Engineer: The target is peptide-methionine (S)-S-oxide reductase: MARIVFGGGCFWGVQAFFNSFRGILSTVVGYANADQPFESLSYQEVCTGTTGAVEVIDIRYDPSVITLLDLLDAFFGIIDPTTRNQQGHDVGLQYRTGIYYTDPHDLQTIIRKVGEVVERYPQGVATEVRPLVNFYPAEEYHQCYLDKNPEGYCHIDVSKAHQRFAHLLKG

The starting minibinder is: MSRRRRRRFNLLFEFPEELFQDVLAELVDQLLRPGEELTVTIIDQDTGETREVTISNDSAADDQ

Predicted structure:
């Protein structure tokens, strides 16, 4: 079992996107890498921009079924890696893009993927690469939100993104 | 006519100090073509201090 954490903007759409992939063992949306330890964090606190935290998806996956490189390809397929603290219409520190690892051995794969992305964006890449320092699960209301609320806000065209990454889907 | 192109990226990489040389070497290999430079912001994991590091791919000066 392996673990990777992504910040890709509003986590409702990001979770909907990744949950359909083969080899995903679990996902939890939440808040990561706050500037200091907290007992818990709320959506409201994170939205103030004072906690330093990022909206993220915590992915547990089976690397014999889906690879980190596959997940990185998919991640960069749904974000704009050139914007700072923004994805789509969502502006704020919590909407910055990032890759937060728990195993330093993943860095070589992450750097290789970032190298491919840099070639495509001469204006620069703002996506950060950092160790996961802390993680706070978001409120249950946020978990699998688009499954519960199919017409809810989503900054990603999940259907189109799934067509592009159909080779990673279950079934 | 082709001069050295300077790439200016604010790429934030934070990694363990014992991997510093290996990560920098991989950054050069993966992100830079021969003759290019990149400025990377690196955070020291122990202190939280940031520093800018300019990395370059000088190996290709001999290549072609």

Where is the site?

Analyst: It spans the target's helix from Pro104 to Glu119, the following loop, and the strand from Glu128 to Pro131, with Tyr101 and Arg84 nearby. Residues numbered above 64 are always the target's. Every structure and outcome here is computed, not measured. The starting binder has no reliable predicted placement.

Engineer: The first step is L12T, in the binder's first strand, where Leu12 has no dependable contacts to describe. Is it worth making?

Analyst: Probably, yes. A gain in binding is predicted. Thr12 rests against target Glu128 and forms a backbone hydrogen bond with Val129. Threonine favors strand conformations, which may help the two strands pair. This becomes the parent sequence.

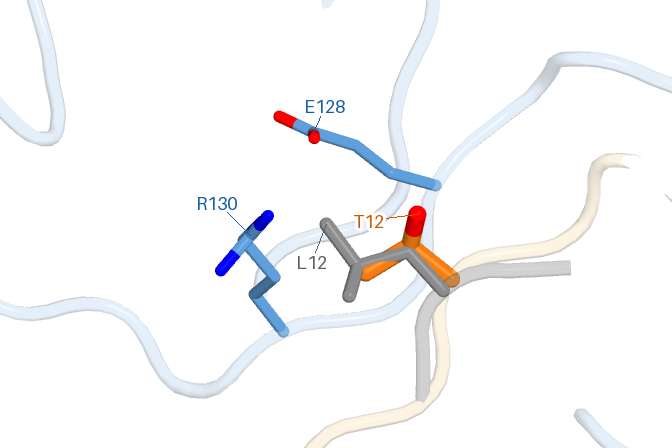
L12T near target Glu128 and Arg130, with the old side chain gray, the new one orange and target residues blue. Throughout, dashed lines are the polar contacts of just the one model drawn; the text counts only contacts that most of the models share.

Engineer: Binder Arg7, in a loop, forms a salt bridge with target Glu119. Does R7K hurt or help?

Analyst: It hurts predicted binding, and the binder loses its clear placement. Lysine keeps the charge, so charge cannot explain this. Its shorter reach might matter in this particular loop. Arg7 stays.

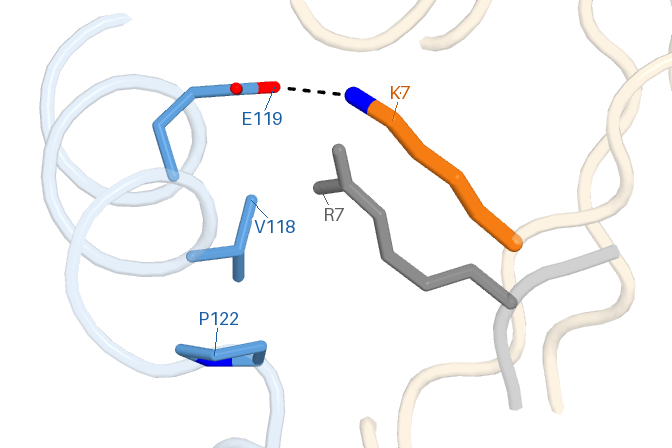
R7K beside target Val118, Glu119 and Pro122.

Engineer: Phe15, in the first strand, only grazes target Tyr101 and Leu107. Which way does F15D shift affinity?

Analyst: Downward; affinity likely drops sharply, with no settled binding position. Aspartate is a poor strand former and brings charge toward a nonpolar patch, either of which could be responsible. The parent sequence is kept.

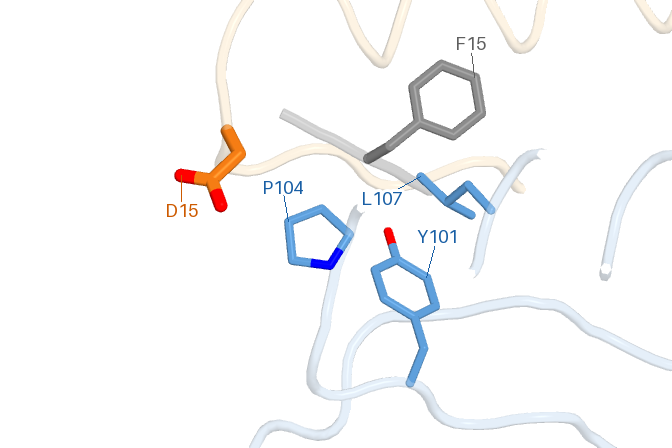
F15D laid onto the earlier design's pose, with target Tyr101, Pro104 and Leu107.

Engineer: Leu19, in the binder's helix, sits against target Pro104. Is the L19I variant a poorer binder than the parent sequence?

Analyst: No, it is predicted to be about equivalent. Ile19 keeps that contact, and binder Glu26 adds one with Gln108. Either nonpolar side chain seems adequate here, and the mutation is not carried forward.

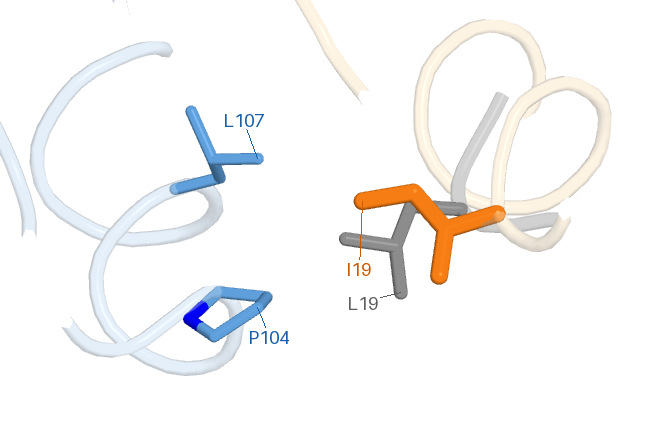
L19I beside target Pro104 and Leu107.

Engineer: Arg33, in the loop after the helix, also forms a salt bridge with target Glu119. Where does R33A stand relative to the parent sequence?

Analyst: Behind it in predicted binding, and its placement is uncertain. Alanine cannot pair with glutamate, so the lost bridge is the likely cause. Arg33 stays.

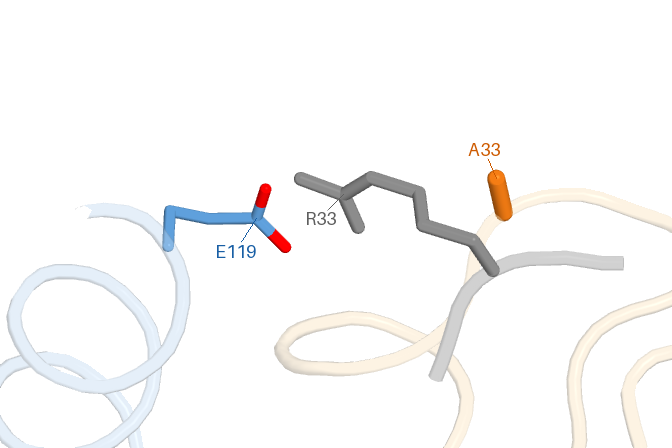
R33A beside target Glu119.

Engineer: The next step combines R7Y, N10F, D22G and L31R. Arg7 pairs with target Glu119, loop residue Asn10 brushes Val125, and in the helix Asp22 has no lasting contact while Leu31 lies on Ile111, Val114 and Gly115. Worth trying?

Analyst: Probably not; binding is predicted to fall steeply, with no trustworthy placement, so the set is dropped. Arginine on a nonpolar patch, glycine in a helix and a lost salt bridge are all suspects, but their effects cannot be separated.

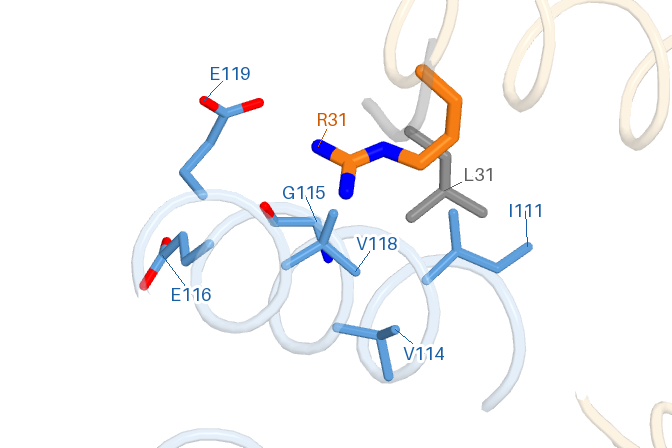
L31R laid onto the earlier design's pose, with target Ile111, Val114, Gly115, Val118 and Glu119.

Engineer: Glu26, in the helix, leans on target Ile111. Does E26L help or hurt?

Analyst: It helps, according to the prediction. Leu26 contacts both Ile111 and Gln108. Leucine probably covers the nonpolar isoleucine without the cost of partly burying a charge, and it suits a helix. E26L joins the parent sequence.

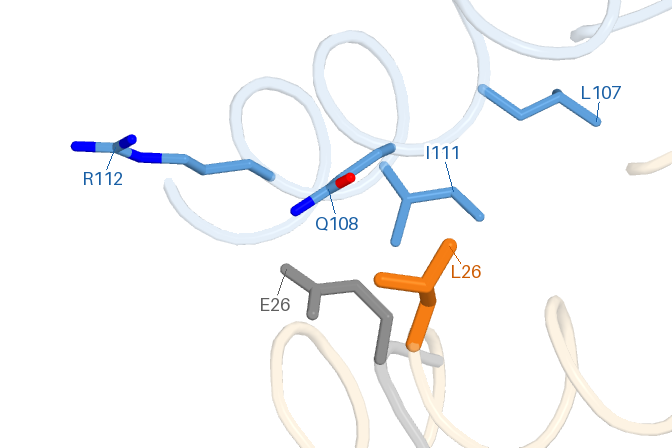
E26L among target Leu107, Gln108, Ile111 and Arg112.

Engineer: One helical turn along, Gln30 lies against target Arg112. In which direction does Q30A move affinity?

Analyst: Affinity likely drops a long way, and the binder no longer docks convincingly. Alanine suits helices, so the likelier problem is that it is too short to fill the space against the target's helix. Gln30 stays.

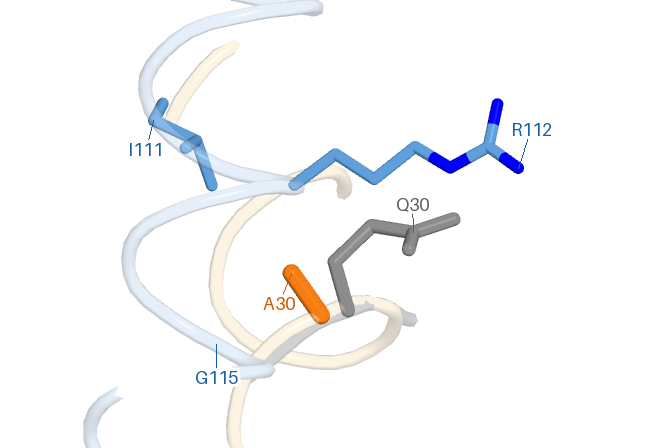
Q30A facing target Ile111, Arg112 and Gly115.

Engineer: Now take R7V, R8Y, F9L and L11K together. In the loop, Arg7 pairs with target Glu119, Arg8 makes a backbone hydrogen bond to Pro122, and Phe9 touches Val118. Strand residue Leu11 meets Val125 through both packing and a backbone hydrogen bond. Is this a poorer binder?

Analyst: Yes, a much poorer one in the model, with no definite placement. Removing the salt bridge and putting lysine against a valine could both contribute, though neither is isolated. None is kept.

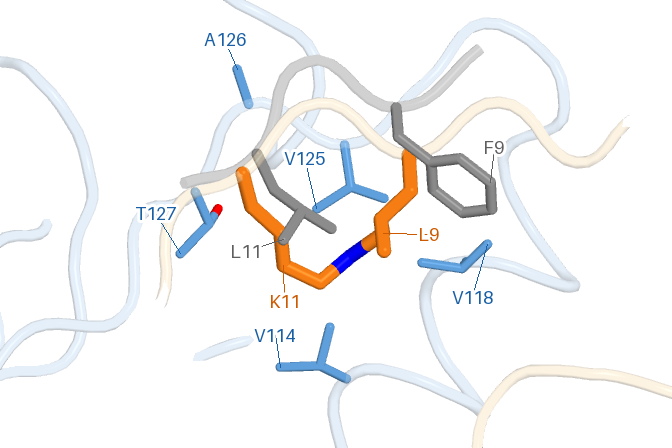
L11K and F9L near target Val114, Val118, Val125, Ala126 and Thr127.

Engineer: Next come R8K, E14Y, L26G and I43V. Arg8 bonds to target Pro122's backbone, Leu26 covers Gln108 and Ile111, and second-strand Ile43 touches Pro131. First-strand Glu14 hydrogen bonds to Tyr101 and Val129 through the backbone and forms a salt bridge with Arg130. Where does this variant stand?

Analyst: Far behind the parent sequence in predicted binding, without a reliable placement. Tyrosine gives up the charge pair and glycine removes the leucine's packing, but the blame cannot be divided. The set is discarded.

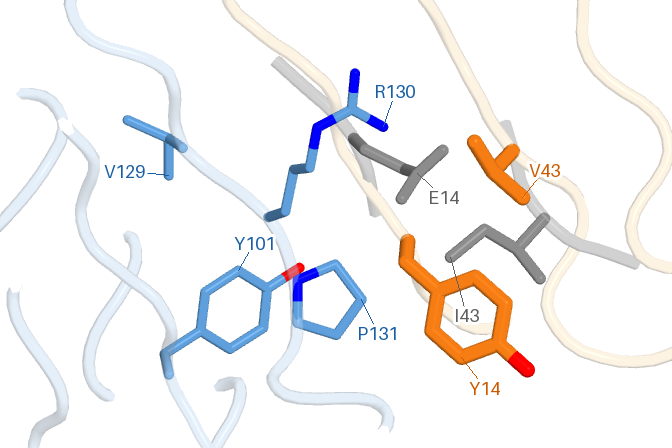
E14Y and I43V laid onto the earlier design's pose, with target Tyr101, Val129, Arg130 and Pro131.

Engineer: R7K comes up again, now with Leu26 present and Arg7 still paired with target Glu119. Is it worthwhile here?

Analyst: Probably not; a large fall in binding is predicted, and the placement again becomes uncertain. With its loop neighbors unchanged, lysine seems unable to stand in for arginine, though the contacts do not show why. Arg7 stays.

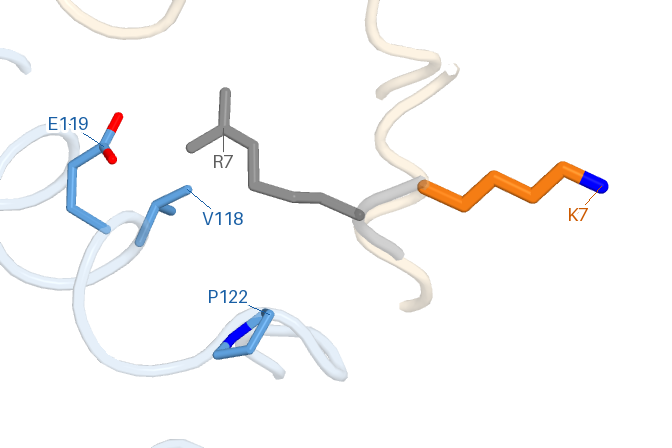
R7K in the Leu26 background, beside target Val118, Glu119 and Pro122.

Engineer: Pro16, in the loop after the first strand, just brushes target Tyr101. Does P16K hurt or help?

Analyst: It helps predicted binding, although Lys16 makes no lasting target contact. Binder Phe9 gains contacts with Gly124 and Val125, Gln45 replaces Ile43 against Pro131, and Leu19 leaves Pro104. The benefit looks indirect: removing proline may free the backbone to settle differently. P16K enters the parent sequence.

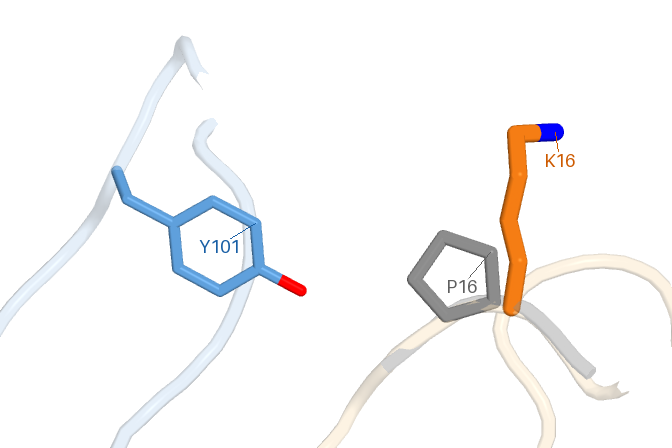
P16K near target Tyr101.

Engineer: Consider R7D, L11M, E14R and F15I. Arg7 pairs with target Glu119, Leu11 lies on Val114 and Val125, Glu14 pairs with Arg130 and touches Pro131, and Phe15 grazes Tyr101 and Leu107. Which way does affinity go?

Analyst: Downward; a large drop is expected, and no clear placement remains. Both salt bridges become like-charge pairings, which plausibly repel, though the other two mutations may contribute. The parent sequence stands.

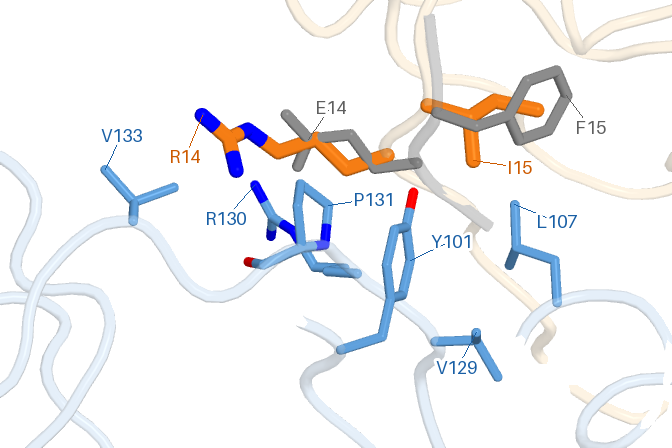
E14R and F15I laid onto the earlier design's pose, with target Tyr101, Leu107, Val129, Arg130 and Pro131.

Engineer: What about N10Y, L11F, E14V and L27V? Asn10 hydrogen bonds to target Arg84 and Val125's backbone and touches Ala126. Leu11 and Glu14 sit as before, and helix residue Leu27 contacts Ile111. Is this variant poorer?

Analyst: Yes, it is predicted to bind far more weakly and has no dependable placement. Two aromatic rings may crowd the target's loop, and valine cannot pair with Arg130, but no single cause is established. None is carried forward.

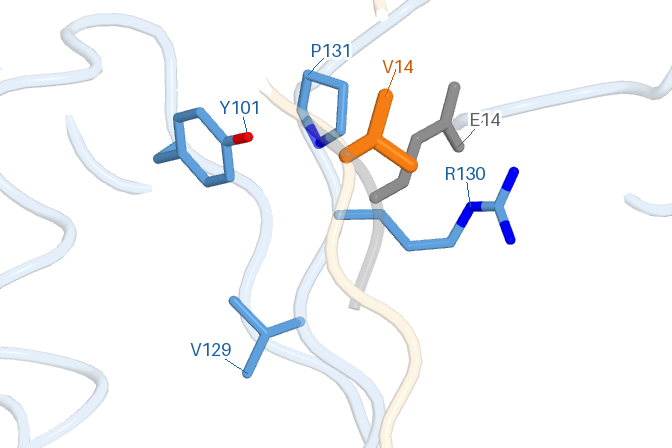
E14V beside target Tyr101, Val129, Arg130 and Pro131.

Engineer: Ser2, at the binder's N-terminal end, has no persistent target contact. Where does S2P stand?

Analyst: About level with the parent sequence in predicted binding. Pro2 makes no persistent contact either, which probably explains the indifference. Ser2 stays.

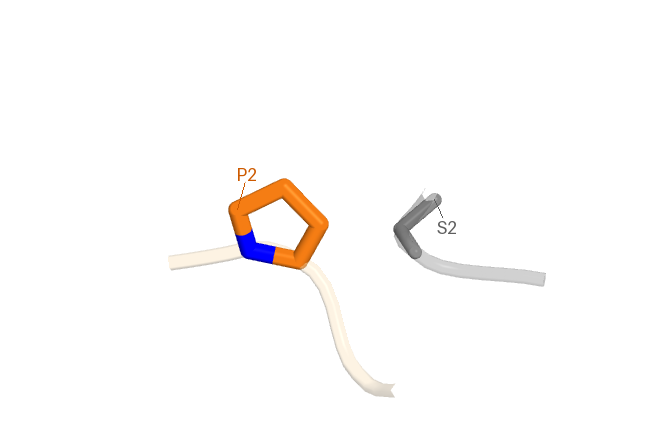
S2P, with no target residue close enough to be drawn.

Engineer: Now R7K, R8P, F9V and L27I. Arg7 pairs with target Glu119, Arg8 grazes Gly124, Phe9 lies on Val118, Gly124 and Val125, and Leu27 contacts Ile111. Is the combination worth making?

Analyst: Probably, yes. Stronger binding is predicted, and all four are kept. Lys7 forms the Glu119 salt bridge and also rests on Val118, as does Val9. Pro8 skims Pro122, Gly124 and Val125, and Ile27 only brushes Ile111. Binder Leu31 gains a contact with Val114, while Glu36 comes near the like-charged Glu119. Since R7K alone lowers predicted binding, its context seems to matter. Proline and valine may reshape the loop to suit lysine, but no one mutation can take the credit.

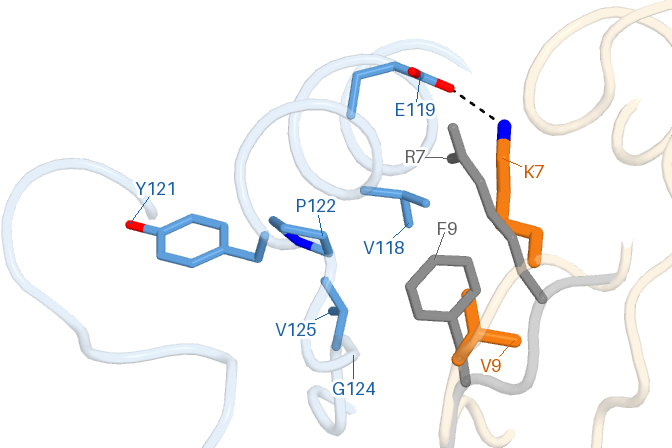
F9V and R7K near target Val118, Glu119, Tyr121, Pro122, Gly124 and Val125.

Engineer: Which design is best overall?

Analyst: That one, carrying R7K, R8P, F9V, L12T, P16K, E26L and L27I. It is predicted to bind far better than the start, with a confidently modelled interface: MSRRRRKPVNLTFEFKEELFQDVLALIVDQLLRPGEELTVTIIDQDTGETREVTISNDSAADDQ

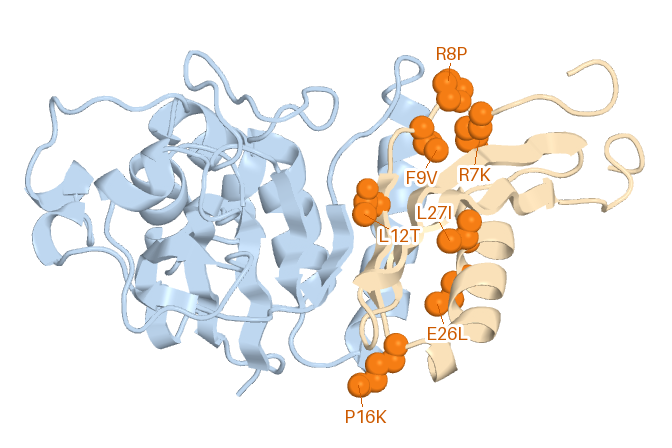
The whole final complex, with the target pale blue, the binder pale orange and side chains that differ from the start as orange spheres.

Engineer: So what does this target want from a binder?

Analyst: The predictions favor a strand, around binder positions 10 to 14, that pairs with the target's backbone at Val125 and Val129, with threonine preferred over leucine at 12. They favor nonpolar side chains at 9, 11, 13, 26 and 31 to cover target Ile111, Val114, Val118 and Val125, and a long side chain such as Gln30 against Arg112.

Complementary charges complete the interface: positive residues at binder 7 and 33 for target Glu119, and glutamate at 14 for Arg130. At 7, lysine is favored only alongside other mutations. Position 16 does better with lysine than proline, apparently indirectly.

The predictions argue against alanine at 30 or 33 and aspartate at 15. Reversing the charge pairs or placing charges on the nonpolar patch also looks unfavorable, though that evidence comes mostly from combined mutations.